# Swapping side chains in a minibinder against a RiboL-PSP-HEPN protein

The target is a RiboL-PSP-HEPN domain-containing protein from Gammaproteobacteria. Its binding site is mostly helical, mixing aromatic, aliphatic and charged side chains.

Target sequence: MKIDLRKSPLQMFSRQLVRLKYVQHIQNDLDIETTRKFDRKIRYLNQTYVFHLVAYWQDFVESLVRRKLADITSDCGSDPLDDSLPQNVEKKLRWFNTPNTKNIDQLLKDTLGLTKVTTCWNSEGLSRDEAKERLDGILLSRHQIAHTGLTSKELSYESNFEDMEFIFQLATHLQKAVDDHIV

Starting 91-residue minibinder: SIEEELEKLFEKFLKDEASGGDKKRIFVLSAAVSDPDFRKFYQENFSSADDFIDKFKSMSPEDQEAFVADLSKRFPFMPSNVEFYRNFFND

A model of the two together, with the target as the first chain:
Amino acid sequence: MKIDLRKSPLQMFSRQLVRLKYVQHIQNDLDIETTRKFDRKIRYLNQTYVFHLVAYWQDFVESLVRRKLADITSDCGSDPLDDSLPQNVEKKLRWFNTPNTKNIDQLLKDTLGLTKVTTCWNSEGLSRDEAKERLDGILLSRHQIAHTGLTSKELSYESNFEDMEFIFQLATHLQKAVDDHIV
Amino acid sequence: SIEEELEKLFEKFLKDEASGGDKKRIFVLSAAVSDPDFRKFYQENFSSADDFIDKFKSMSPEDQEAFVADLSKRFPFMPSNVEFYRNFFND
Repeated sequence: MKIDLRKSPLQMFSRQLVRLKYVQHIQNDLDIETTRKFDRKIRYLNQTYVFHLVAYWQDFVESLVRRKLADITSDCGSDPLDDSLPQNVEKKLRWFNTPNTKNIDQLLKDTLGLTKVTTCWNSEGLSRDEAKERLDGILLSRHQIAHTGLTSKELSYESNFEDMEFIFQLATHLQKAVDDHIV
Repeated sequence: SIEEELEKLFEKFLKDEASGGDKKRIFVLSAAVSDPDFRKFYQENFSSADDFIDKFKSMSPEDQEAFVADLSKRFPFMPSNVEFYRNFFND
């Protein structure tokens, strides 16, 4: 996916997350959520929500790398005709396929030199261990949908909204940590 | 009406013709259609979705934080992180 370098990663992420309001609007249009003929459609919509949330989260993490490297290149007065990423960075991005705590730490270490960047999730009201556990739960749901079409936890618009809120909180901390990093 | 305006915006969205401003309006109007308590609050305090957006953007950072805290406390599907609104409405 192309990253719009005129927008910050959080701006792009928030715009992608608004597409999830389309899921809510379809559910409202169905309005008769108490009938059994709509149960499968609602389940599909809730699963689609999880898929997009995880995809947007992954895109956000990748855009942090691309945007930070673009900023570094601009600040160092690099050749203006050479705006490609180093091949080793592109390779690391291609191998980034599960945006969990371990893989995020590894990616940002390998590409930007940040050590254990997800320690930024130790903040008021949140610990890194709690963040990891909850993020792993969301990623497990995405995995289960992809392989079986079902999830062990019940999905609802309410639980999906709470997961979106949580992921966005992680994103704000991660962006600040990357922005504050001096290469 | 709110429903008629939202329907027109969604037609643009489905055709891939919705501007960034249209997407911001969809966010506000969808909340009003979905939550009767937010609808009442919206209609009592704002003349349009653009008015809601513009008033938020005109607030000091401190007032924005208080406004979002109040919104998310009162209305269960309004995002609670002020940075969501700052990042989404700014452009």

Each variant makes one swap in the current lead, the best binder design so far, and is compared with it. All structures and outcomes are computed rather than measured.

## Phe10→Tyr

Phe10, in the binder's first helix, rests against target Tyr22 and His25. Does tyrosine here improve predicted binding?

Result: Yes, and this variant becomes the current lead. Tyr10 keeps both partners, while binder Phe27 gains contact with target Val18. The swap may help by adding a polar group without sacrificing ring packing.

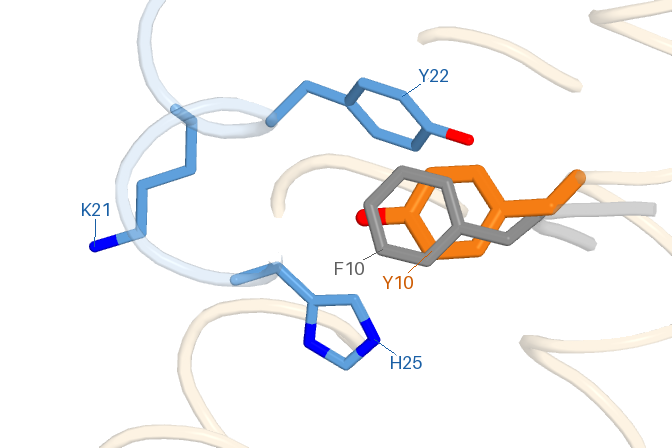
Phe10→Tyr, with the old side chain gray, the new one orange, and target Lys21, Tyr22 and His25 blue. Only one of the repeated predictions is pictured each time, with dashes for its possible hydrogen bonds; the text counts only contacts that most of the models share.

## Phe77→Val

From a binder loop, Phe77 touches target Tyr157, Glu158 and Phe161. Would valine loosen the modelled grip?

Result: Yes, sharply. No reliable bound arrangement emerges, perhaps because valine is too short to replace the ring.

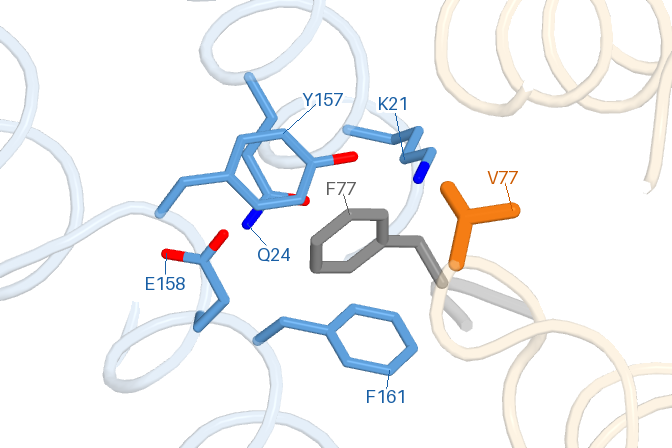
Phe77→Val beside target Tyr157, Glu158 and Phe161.

## Phe77→Leu

Leucine offers a longer aliphatic replacement for that same ring. Should Phe77→Leu count as a predicted gain of binding?

Result: No, it is a large predicted loss. Leu77 reaches target Tyr157 and Phe161 but misses Glu158, suggesting that hydrophobicity alone is not enough.

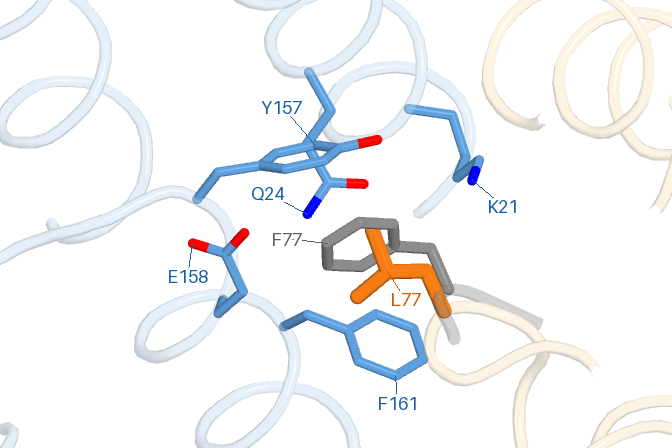
Phe77→Leu beside target Tyr157, Glu158 and Phe161.

## Leu6→His

Leu6, in the binder's first helix, only grazes target His25. Does histidine improve or worsen computed binding?

Result: Neither; it looks neutral, so Leu6 stays. His6 makes fuller contact with target His25, apparently to little effect.

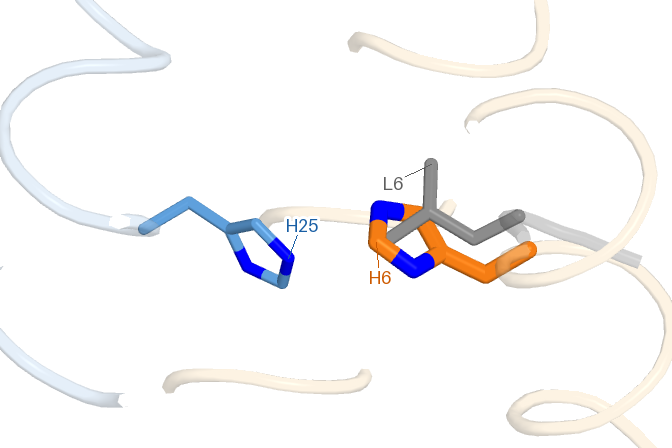
Leu6→His beside target His25.

## Phe84→Asp

In the binder's sixth helix, Phe84 nestles against target Ser14, Leu17, Val18 and Phe168. Is aspartate an improvement in predicted binding?

Result: No, it is a major regression. The binder has no dependable placement, probably because a charge now faces a largely nonpolar patch.

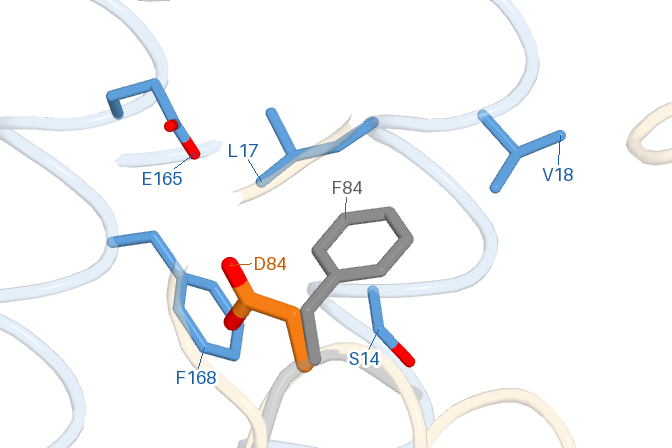
Phe84→Asp laid onto the earlier design's pose, near target Leu17, Val18 and Phe168.

## Phe88→Leu

One turn along, binder Phe88 lies against target Ser14, Arg15 and Val18. Would the leucine variant lose grip?

Result: No, its predicted grip tightens greatly, and it becomes the current lead. Leu88 keeps those partners and adds a backbone hydrogen bond to target Ser14. Elsewhere, binder Asp16 forms a salt bridge with target Arg19, and binder Leu14 meets target Tyr22. Target Val18 trades contact with binder Phe84 for Ile26. The smaller side chain may let the whole binder settle more favorably.

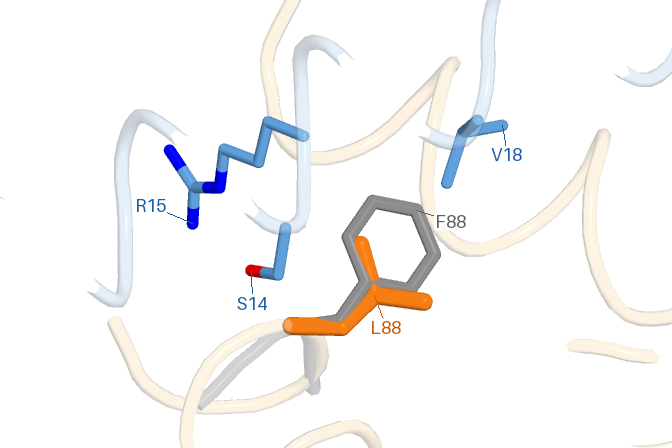
Phe88→Leu beside target Ser14, Arg15 and Val18.

## Asn90→Ala

Near the binder's end, Asn90 makes backbone hydrogen bonds with target Gln11 and Arg15. Is Asn90→Ala a gain-of-binding variant?

Result: No, predicted binding is about the same, and Asn90 stays. Ala90 keeps the bond to Arg15 and still touches Gln11, so the asparagine side chain seems dispensable.

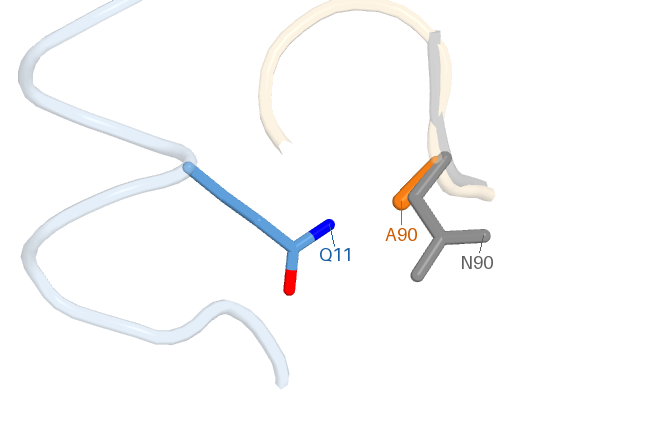
Asn90→Ala beside target Gln11.

## Leu88→Tyr

Binder Leu88 contacts target Ser14, Arg15 and Val18. Does tyrosine improve or worsen modelled binding?

Result: It worsens it considerably. Tyr88 keeps these neighbors, with its backbone hydrogen bond moving from Ser14 to Arg15, but binder Asp16, Ile26 and Ser30 lose contacts. A bulky ring plausibly undoes the fit that leucine allows.

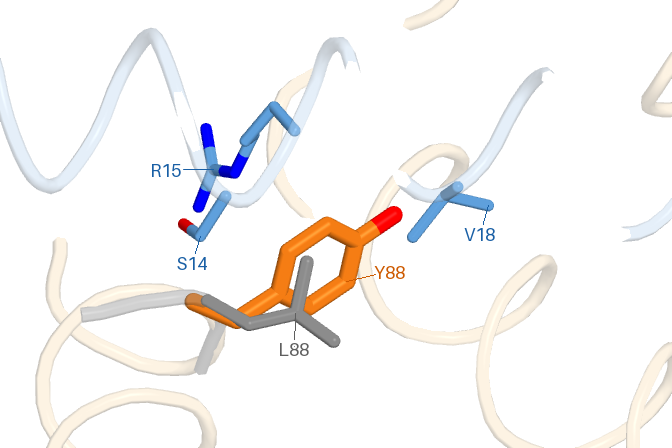
Leu88→Tyr beside target Ser14, Arg15 and Val18.

## Phe84→Asn

In the current lead, Phe84 touches target Ser14, Leu17 and Phe168. Does asparagine represent a predicted improvement?

Result: No, a steep regression, with no convincing bound structure. Since asparagine is uncharged, losing the large nonpolar ring may explain both this result and aspartate's.

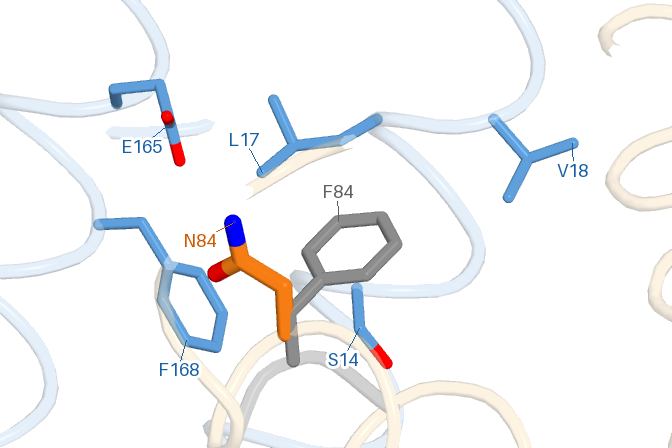
Phe84→Asn laid onto the earlier design's pose, near target Ser14, Leu17 and Phe168.

## Phe77→Ile

Binder Phe77 still spans target Tyr157, Glu158 and Phe161. Would isoleucine cost the binder its grip?

Result: Yes, the computed grip loosens markedly. Ile77 merely brushes target Lys21, Gln24, Tyr157 and Phe161. Its branched shape probably cannot cover the surface as a flat ring does.

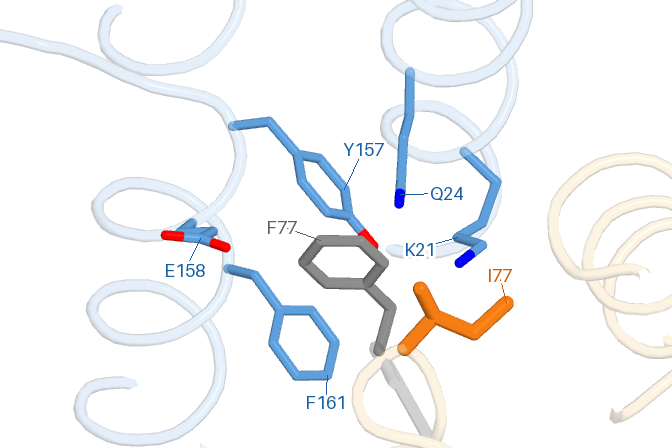
Phe77→Ile beside target Lys21, Gln24, Tyr157 and Phe161.

## Leu88→Glu

Binder Leu88 sits against target Ser14, Val18 and the positively charged Arg15. Should glutamate be expected to gain binding?

Result: No, predicted binding falls heavily, and the binder cannot be placed with confidence. The cost of burying a charge beside Val18 may outweigh any attraction to Arg15.

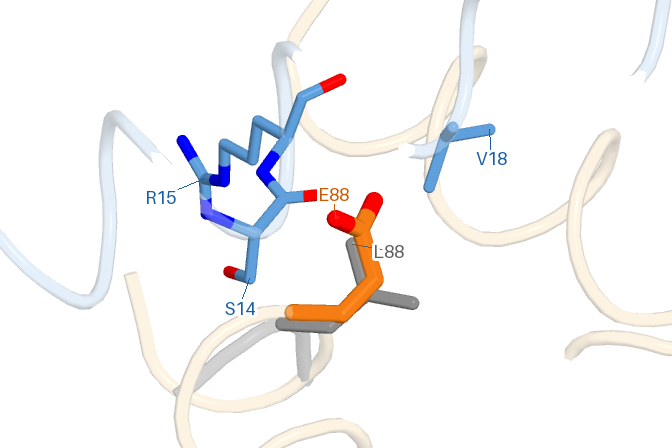
Leu88→Glu laid onto the earlier design's pose, near target Ser14, Arg15 and Val18.

## Asn87→Leu

Asn87, in the binder's sixth helix, leans on target Leu10 and Gln11. Does leucine help or hurt predicted binding?

Result: It hurts. Leu87 keeps both partners and adds a backbone hydrogen bond to Gln11, but binder Leu88 loses its bond to target Ser14, and binder Ser30 and Glu83 lose contacts. Those losses may outweigh the local gain.

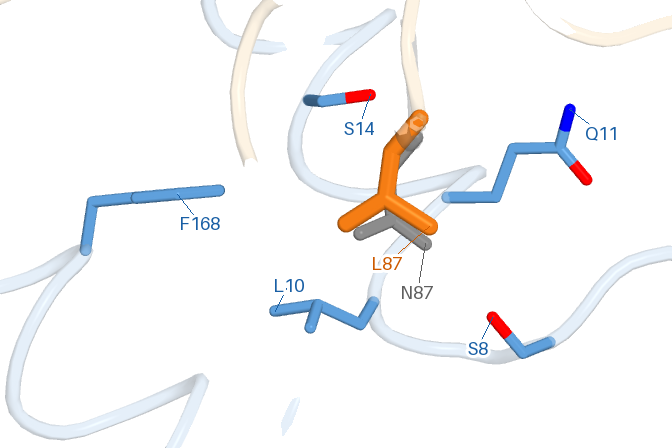
Asn87→Leu beside target Leu10, Gln11 and Ser14.

## Phe13→Leu

In the binder's first helix, Phe13 presses against target Arg19 and Tyr22. Is leucine an improvement in modelled binding?

Result: Yes, and this variant becomes the current lead. Leu13 gives up Tyr22 but stays against Arg19 and adds a backbone hydrogen bond to it, which may account for the gain.

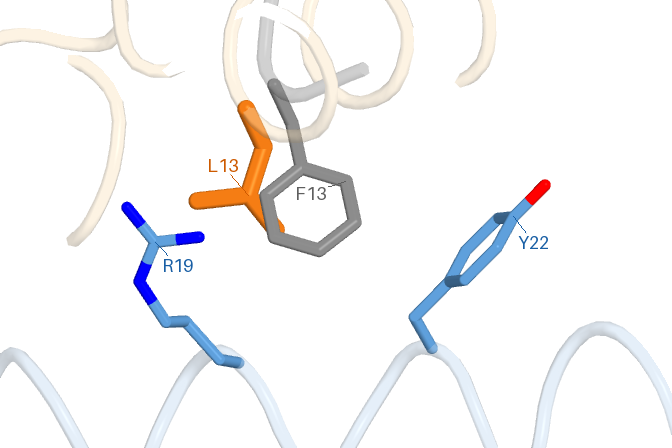
Phe13→Leu beside target Arg19 and Tyr22.

## Phe77→Gly

Binder Phe77 faces target Tyr157, Glu158 and Phe161. Would glycine in this loop weaken the predicted grip?

Result: Yes, severely. Gly77 makes a backbone hydrogen bond to target Lys21, which apparently cannot compensate for the missing ring contacts.

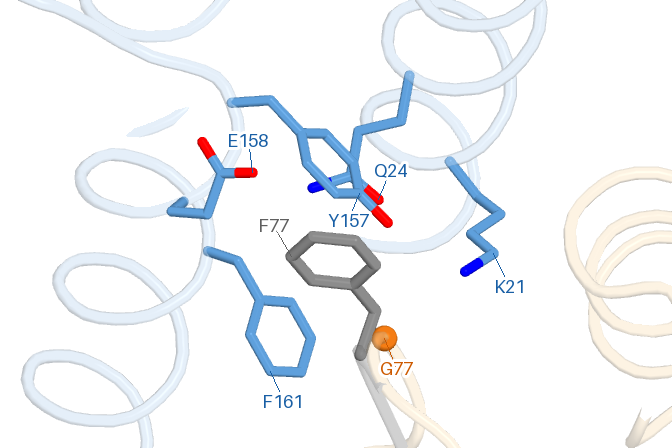
Phe77→Gly beside target Lys21, Tyr157, Glu158 and Phe161.

## Leu13→Ile

Binder Leu13 holds target Arg19 through packing and a backbone hydrogen bond. Does its isomer, isoleucine, give a gain of binding?

Result: No, it gives a large predicted loss. Ile13 has no lasting target contact, binder Asp16 loses its salt bridge, and binder Glu7 and Leu14 lose contacts too. Branching next to the backbone may disturb how this helix sits.

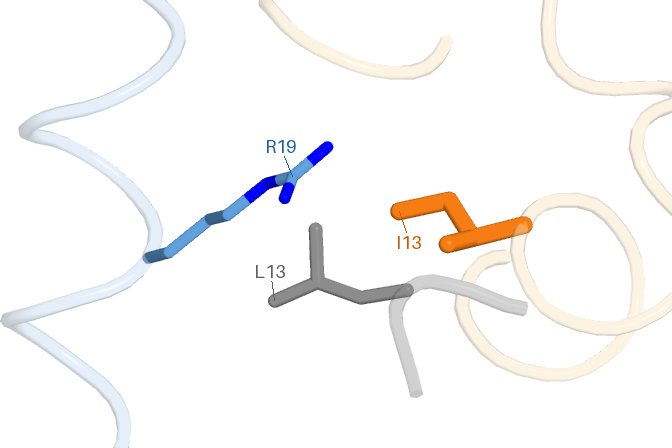
Leu13→Ile beside target Arg19.

## Phe10→Tyr, Phe13→Leu and Phe88→Leu together

The best design carries these three swaps. Its predicted binding is far better than the start's, and its interface is modelled with confidence.

Final sequence: SIEEELEKLYEKLLKDEASGGDKKRIFVLSAAVSDPDFRKFYQENFSSADDFIDKFKSMSPEDQEAFVADLSKRFPFMPSNVEFYRNLFND

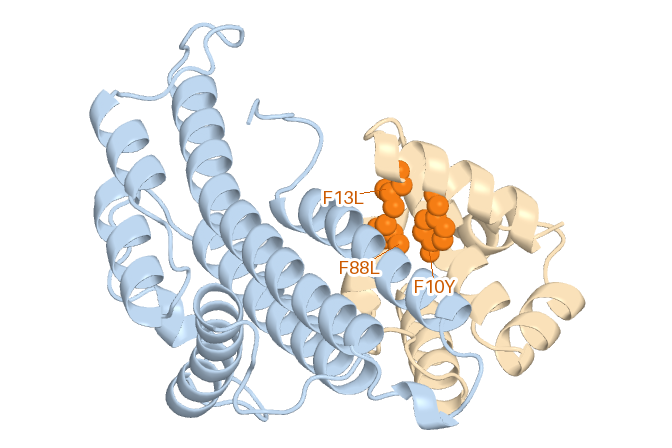
The final complex, with the target pale blue, the binder pale orange and the swapped side chains as orange spheres.

## What this target wants

The predictions favor phenylalanine at binder positions 77 and 84, the first against target Tyr157 and Phe161, the second against target Leu17 and Phe168. They disfavor aliphatic residues or glycine at 77, and small polar residues at 84.

Rings are not preferred everywhere, however. At binder position 88, facing target Ser14, Arg15 and Val18, leucine ranks far above phenylalanine, tyrosine and glutamate. At binder position 13, beside target Arg19, leucine beats both phenylalanine and isoleucine, so shape appears to matter alongside size.

Binder position 10 favors tyrosine, which in the final model lies against target Tyr22 and His25 and hydrogen-bonds to the backbone of target Lys21. Binder position 87 prefers asparagine to leucine, while 6 and 90 tolerate the swaps tried. Overall, the predictions favor keeping the aromatic anchors, fitting leucines beside the target's arginines, and avoiding swaps that add a local contact while unsettling the wider interface.